# Minibinder mutations against dephospho-CoA kinase

The target is dephospho-CoA kinase from Desulfarculaceae.

Target sequence: MLKVGLTGGIATGKSTVAAMLIELGAPVVDSDILAREAVAKGSEGLREVRRVFGDKVLDEEQNLDRRAMRELIFQDPGARERLNSIVHPRVAALIDRQVDELERIGRQVVFVDVPLLYEVGWEDLMDVVVLVYVPAEVQLRRLMKRDQVERDQAVNALKAQLPIEQKLKKAQFLVDNQGSLEETREQVVALWARLQSQLCGHRQPGNSEPTRK

Starting binder: MSSEELFKQFYWFRIFIRGLTFEELKKEIKKFLKKNGLQKNEEFKFGILAEVRENYPEFDENFPELKKFVLSQ

In silico complex, binder last:
């Protein structure tokens, strides 16, 4: 089973590529949903959050008080790192459960949709990463048009993420979204076929199977 | 605030605002900006606006109003 990180940047069109993959029948997992599940009411993750941060981060219904938690982690990078250390391993475990389920039904590839994948350091959870890419100047023009902002305002927004050129150097695969939807779709179809066909040739009964522990 | 620190904040901000109504979103942004002294931080303000537009299409029709609101804080 191949875990493929799917990421991009502001205004690169990652959601368009994700939709194309879903349309082709690719399994796509939303990591933001898994992060919320990791600290959902009744979860072990929420019990650990309560143990580390105290009852002040729970609401009257015993859910995570998202406002309280957000305010705490914004003022204190140490608190943010503690929350990350609770949530990220549990998201990784949830991904592995989805991988196991998909593998049981004969699937070979899963995409994990991770906004800010490199910014949060999740590339190490993936076997490979696909970057939905446009050059920085295209990204800037598209953001200005989309959000109806001036150039300097769009530059300010882009500073909230790693530069797309840094992500380009790290990703194993690209979908170049500079062109038409048709040109993007052709790349997505080719990528999907490539990932499936390469893995079919590499799946063999009797490779030394350490059982998952 | 450094860019690295800022994008770590956007990760959790995005996770924690899911399910808010538009009026609740405005209140949360205003409170967050004021409480943390970010009312003059253009990178954070435009970063938030871009992240909302990127990840929450249910607010697309409200985006012009959201932009005016955030920038007036």
């Amino acid at each position: 089973m191949l875990k493929v990180g799917l990421t991009g940047g502001i205004a690169t069109g990652k959601s368009t590529v994700a939709a194309m993959l879903i349309e082709l029948g690719a399994p796509v997992v939303d990591s933001d949903i898994l992060a919320r599940e990791a600290v959902a009411k009744g979860s072990e993750g929420l019990r650990e959050v309560r143990r580390v941060f105290g009852d002040k981060v729970l609401d009257e219904e015993q859910n995570l008080d998202r406002r309280a938690m957000r305010e705490l982690i914004f003022q204190d990078p140490g608190a943010r790192e503690r929350l990350n250390s609770i949530v990220h391993p549990r998201v990784a475990a949830l991904i592995d459960r989805q991988v196991d389920e998909l593998e049981r039904i004969g699937r070979q590839v899963v995409f994990v949709d991770v906004p800010l994948l490199y910014e949060v350091g999740w590339e190490d959870l993936m076997d490979v990463v696909v970057l939905v890419y446009v050059p920085a100047e295209v990204q800037l023009r598209r953001l200005m048009k989309r959000d109806q902002v001036e150039r300097d305002q769009a530059v300010n927004a882009l500073k909230a993420q790693l530069p797309i050129e840094q992500k380009l150097k790290k990703a194993q695969f690209l979908v170049d979204n500079q062109g038409s939807l048709e040109e993007t779709r052709e790349q997505v179809v080719a990528l999907w076929a490539r990932l499936q066909s390469q893995l079919c040739g590499h799946r063999q009964p009797g490779n030394s199977e350490p059982t998952r522990k | 605030m450094s860019s690295e620190e800022l994008f770590k904040q956007f990760y959790w901000f995005r996770i924690f605002i899911r399910g808010l109504t538009f009026e609740e979103l405005k209140k949360e942004i205003k409170k967050f900006l004021k409480k943390n002294g970010l009312q003059k931080n253009e990178e954070f303000k435009f970063g938030i606006l871009a992240e909302v537009r990127e990840n929450y299409p249910e607010f697309d029709e409200n985006f012009p109003e959201l932009k005016k609101f955030v920038l007036s804080q």

All structures here are modeled, and every effect on binding is a prediction drawn from them, not a measurement.

## K35Y

K35Y, in binder helix 2, leaves predicted affinity about level. The lysine's salt bridge to target E71 gives way to tyrosine packing against target Q75, apparently an even trade. The starting binder remains the parent sequence.

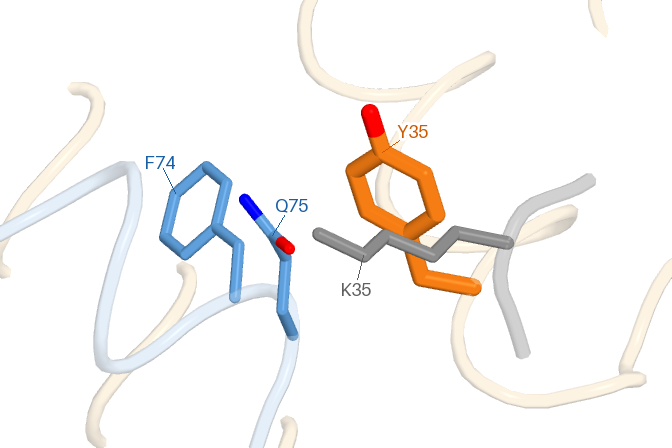
K35Y near target F74 and Q75, with the old binder overlaid on the new pose, the old side chain gray, the new one orange and target residues blue. These views use one predicted model apiece and draw its polar contacts as dashes; only those that persist from model to model count as bonds in the text.

## E43I and E54D

With E43I and E54D in helix 3, the candidate ranks much as before and is not kept. I43 gives up a salt bridge to target K159 but adds packing on A160. The shorter D54 preserves the glutamate's contacts with the target: I10 packing, an A11 backbone hydrogen bond and an R146 salt bridge.

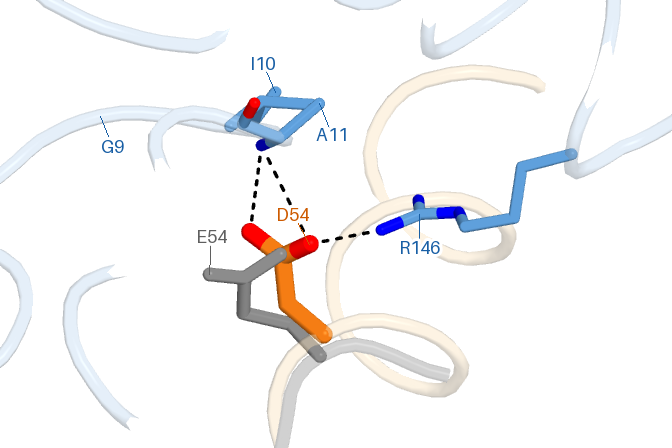
E54D with target G9, I10, A11 and R146.

## F7G and I15V

F7G and I15V, both in helix 1, make no clear difference to predicted affinity, so the parent sequence stands. Glycine replaces ring packing on target E119, A160, Q161 and L162 with a backbone hydrogen bond to A160. Valine rests on target A35 instead of contacting D32 and R36. Despite its broad footprint, the F7 ring seems dispensable here.

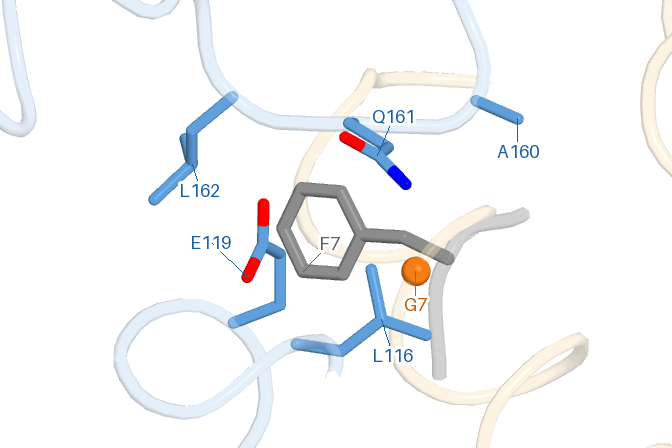
F7G with target L116, E119, A160, Q161 and L162.

## F7S and F16D

Predicted affinity falls with F7S and F16D in helix 1, and both are dropped. Serine retains only the contact with target E119. Aspartate forms a salt bridge to target R70 but abandons the phenylalanine's packing on L64, R66, M69 and R70. Since removing the F7 ring was tolerated earlier, placing a charge in this partly hydrophobic patch is the likelier cost.

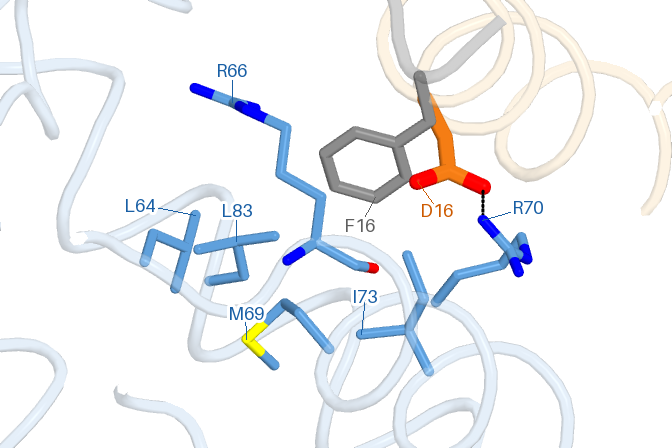
F16D with target L64, R66, M69, R70, I73 and L83.

## F32Y and E43K

The candidate carrying F32Y in helix 2 and E43K in helix 3 ranks worse and is set aside. Tyrosine keeps target F74 but loses R70. K43 puts a positive charge beside target K159, where glutamate formed a salt bridge. Isoleucine lost that bridge without evident cost, so repulsion is plausible, although F32Y may contribute.

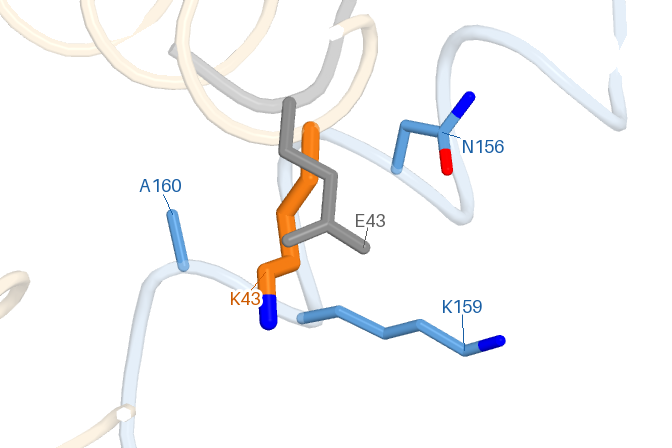
E43K with target N156, K159 and A160.

## S3Y

S3Y, at the start of helix 1, makes predicted affinity fall sharply and is discarded. Serine's hydrogen bond to the target K159 backbone becomes ring packing on that residue. Binder F7, F10 and F46 also lose contact with target L162, A160 and N156, respectively, suggesting that the rigid ring disturbs the surrounding fit.

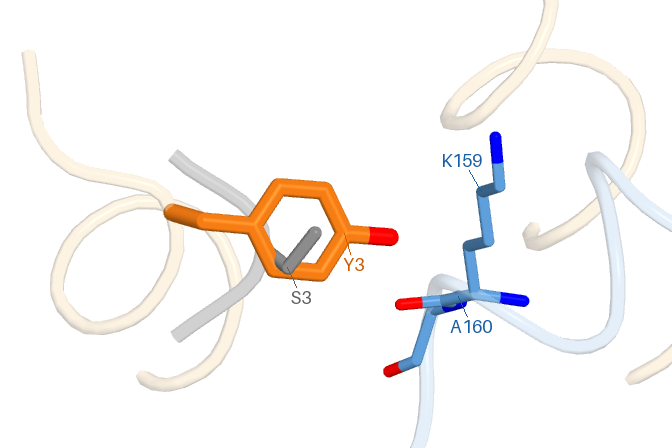
S3Y with target K159 and A160.

## A50S

A50S in helix 3 ranks about even with the parent sequence, which stays. Serine still packs on target I10, though the backbone hydrogen bond to target R146 disappears. A small polar side chain appears acceptable here.

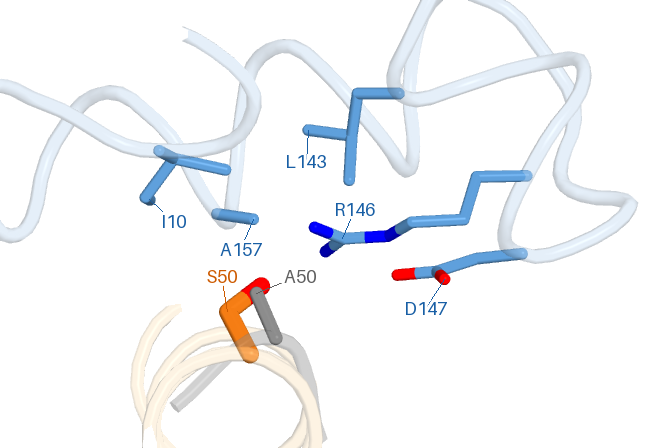
A50S with target I10, L143, R146, D147 and A157.

## E54I

Predicted affinity falls steeply with E54I in helix 3, so glutamate stays. Isoleucine keeps the packing on target I10 but loses both the A11 backbone hydrogen bond and the R146 salt bridge. Aspartate preserved these and was tolerated, which points to the carboxylate as the essential feature.

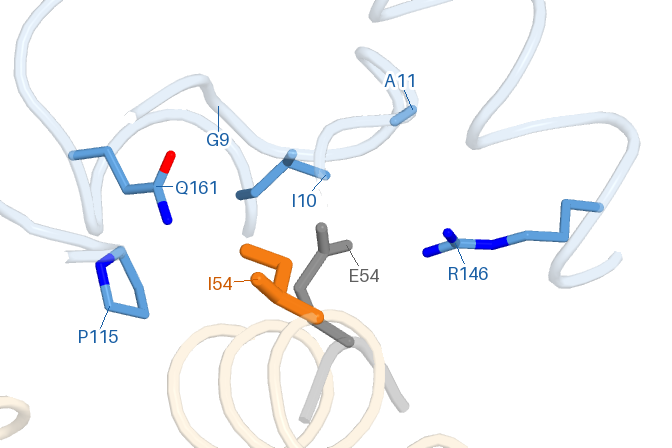
E54I with target G9, I10, A11, P115, R146 and Q161.

## N36G and E42F

N36G in helix 2 and E42F in helix 3 together rank worse, and neither is kept. Glycine only grazes target F74, on which asparagine packed, while position 42 remains at the fringe of target N156. Lost packing or glycine's helix-loosening tendency could be responsible, but the mutations are not separated.

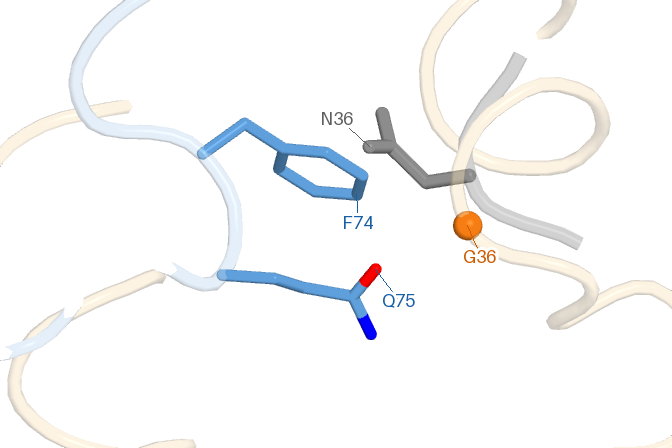
N36G with target F74 and Q75.

## E42A and A50L

With E42A and A50L in helix 3, predicted affinity falls and the parent sequence holds. A42 loses a marginal contact with target N156. L50 keeps target I10 but loses the backbone bond to R146, as the tolerated serine did. Leucine's bulk is therefore a more plausible problem, especially as binder F7 shifts from target A160, Q161 and L162 toward L116.

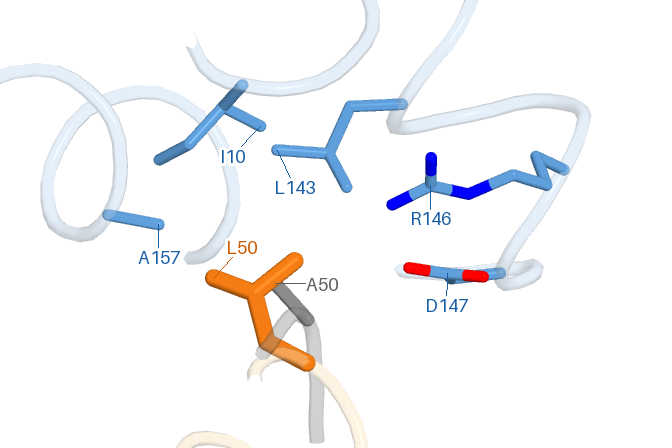
A50L with target I10, L143, R146, D147 and A157.

## Y11H and F46M

Y11H in helix 1 and F46M in helix 3 rank better, and this candidate becomes the parent sequence. Histidine retains tyrosine's packing on target V120 and adds W122. Methionine keeps target Q153, N156 and A157 while releasing V149. A smaller ring and a flexible chain may fit more easily, but neither can be credited alone, and Y11 also reached W122 in unimproved candidates.

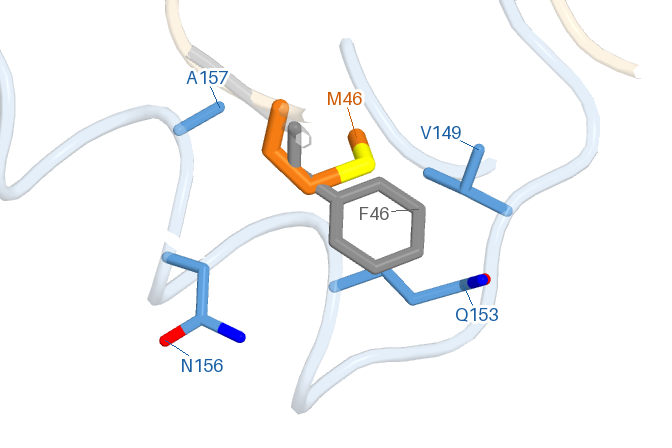
F46M with target V149, Q153, N156 and A157.

## N36I and N55Y

Predicted affinity falls with N36I in helix 2 and N55Y in helix 3, so neither carries forward. Isoleucine packs on target F74 and Q75 but cannot make the hydrogen bond to E71 that asparagine has in the new parent sequence. Tyrosine simply maintains contact with target P115. Losing the polar group at 36 may be the cost.

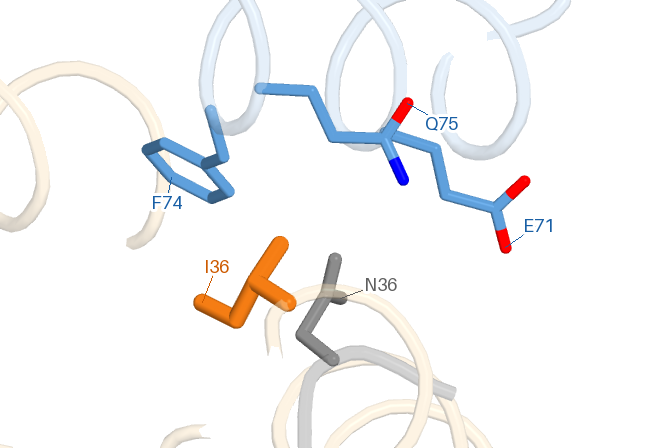
N36I with target E71, F74 and Q75.

## F13H and R53K

The candidate with F13H in helix 1 and R53K in helix 3 ranks far worse and is dropped. Histidine packs on target F74, whereas phenylalanine only brushed R70. Lysine still lies against target R146 and D147 but loses the D147 salt bridge. That may leave its charge poorly compensated beside R146, though F13H could share the blame.

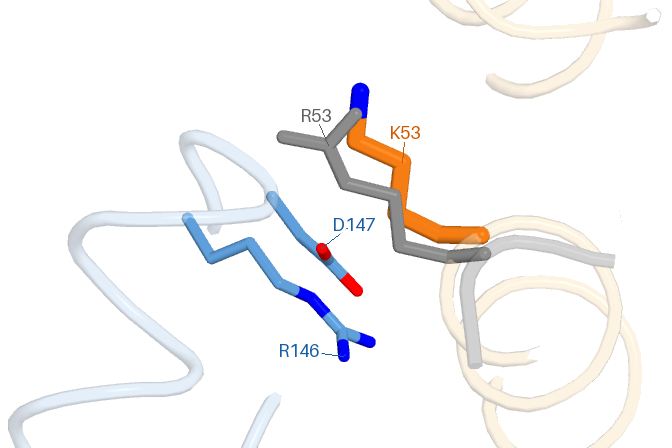
R53K with target R146 and D147.

## E28R and E54R

E28R in helix 2 and E54R in helix 3 make predicted affinity fall drastically, and the parent sequence is retained. The candidate cannot be placed reliably on the target, so its contacts are unknown. Previously, E28 paired with target R67 and R70, and E54 with target R146. Both reversals probably turn attraction into repulsion.

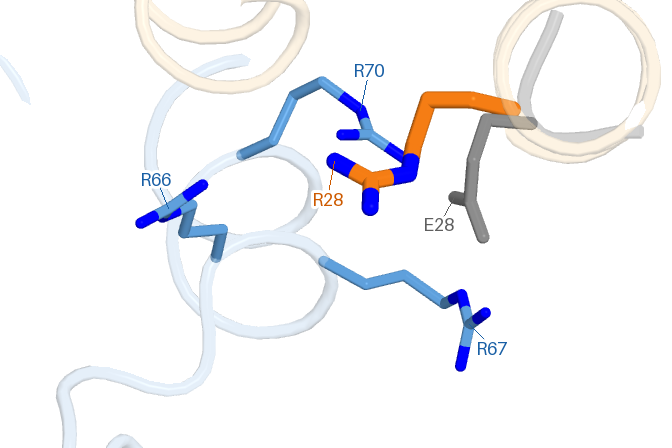
E28R near target R66, R67 and R70, with the candidate overlaid on the parent sequence's pose.

## W12N

W12N in helix 1 ranks worse and is not adopted. Asparagine still reaches target I73 and R80, but loses tryptophan's packing on L83 and V87 and its hydrogen bond to N84. A small polar residue likely underfills this largely hydrophobic site.

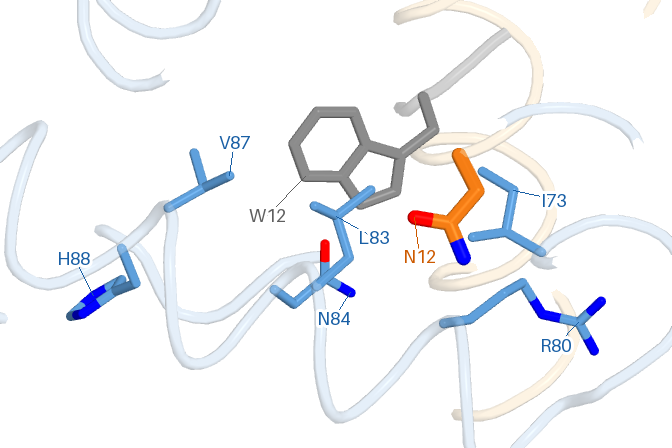
W12N with target I73, R80, L83, N84, V87 and H88.

## F10L

Predicted affinity rises with F10L in helix 1, giving a new parent sequence. Both side chains pack on target A160, so the direct contact does not explain the gain. Binder L6, F13 and E51 newly reach target A160, R70 and L116, respectively, suggesting that the smaller leucine lets its neighbors settle.

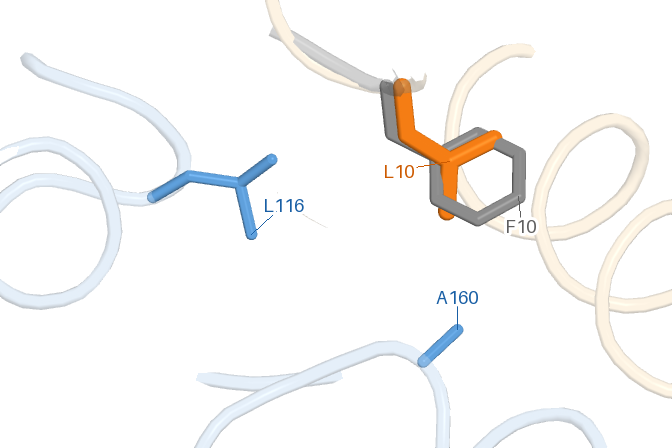
F10L with target L116 and A160.

## W12F

W12F in helix 1 leaves predicted affinity essentially unchanged, and tryptophan is kept. Phenylalanine preserves packing on target I73, R80, L83 and N84, while losing V87 and the N84 hydrogen bond. Taken with W12N, this suggests that hydrophobic bulk matters more than that bond.

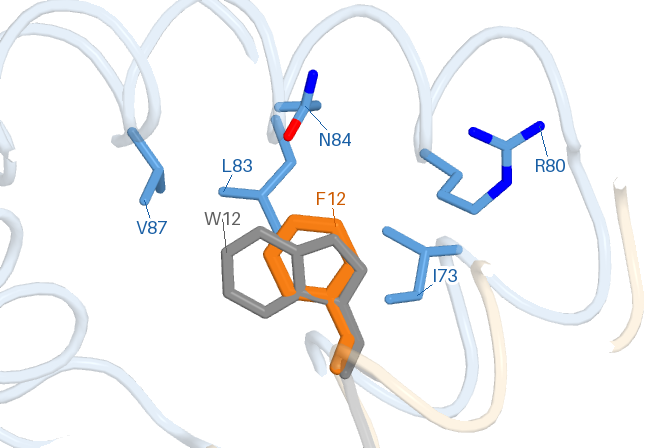
W12F with target I73, R80, L83, N84 and V87.

## S3K and F32M

With S3K in helix 1 and F32M in helix 2, the candidate ranks better and becomes the parent sequence. K3 hydrogen-bonds to the backbone of target K159, which serine by now scarcely reaches. M32 keeps target F74 but releases R70 and E71, while binder Q9 and F13 gain contacts with F74. Flexible chains may suit both sites better than rings, though their contributions are not separated.

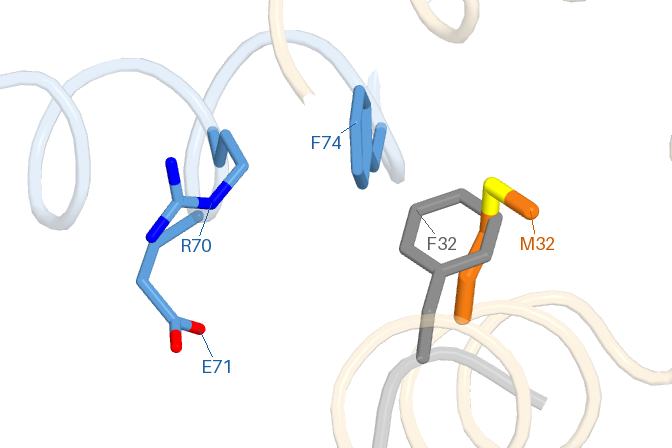
F32M with target R70, E71 and F74.

## The resulting design

The best design carries S3K, F10L, Y11H, F32M and F46M. It ranks far better than the start, with a confidently predicted interface.

Final binder: MSKEELFKQLHWFRIFIRGLTFEELKKEIKKMLKKNGLQKNEEFKMGILAEVRENYPEFDENFPELKKFVLSQ

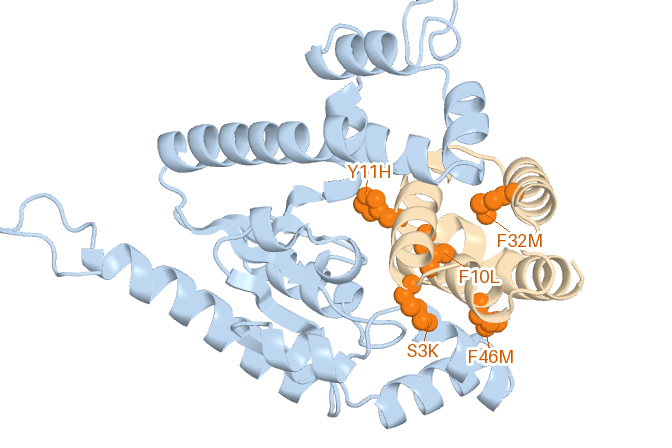
The whole complex, with the target pale blue, the binder pale orange and side chains that differ from the start as orange spheres.

## What the target wants

The predictions most clearly favor an acid at binder position 54, facing target R146 and the A11 backbone, and a large aromatic at 12, against target I73, R80 and L83. Paired mutations give weaker support for retaining binder F16 against target L64 and M69, R53 beside target D147, E28 beside target R70, and N36 near target F74.

Around these anchors, the predictions favor leucine at binder position 10 and a small residue at 50. Histidine at 11 with methionine at 46, and lysine at 3 with methionine at 32, are favored as pairs. Binder positions 7, 15 and 35 appear more tolerant.

The predictions argue against tyrosine at binder position 3, a small polar residue at 12 and removal of the acid at 54. Less certainly, they disfavor aspartate at 16, bulk at 50, and positive charges at 28 or 43, which face basic target residues.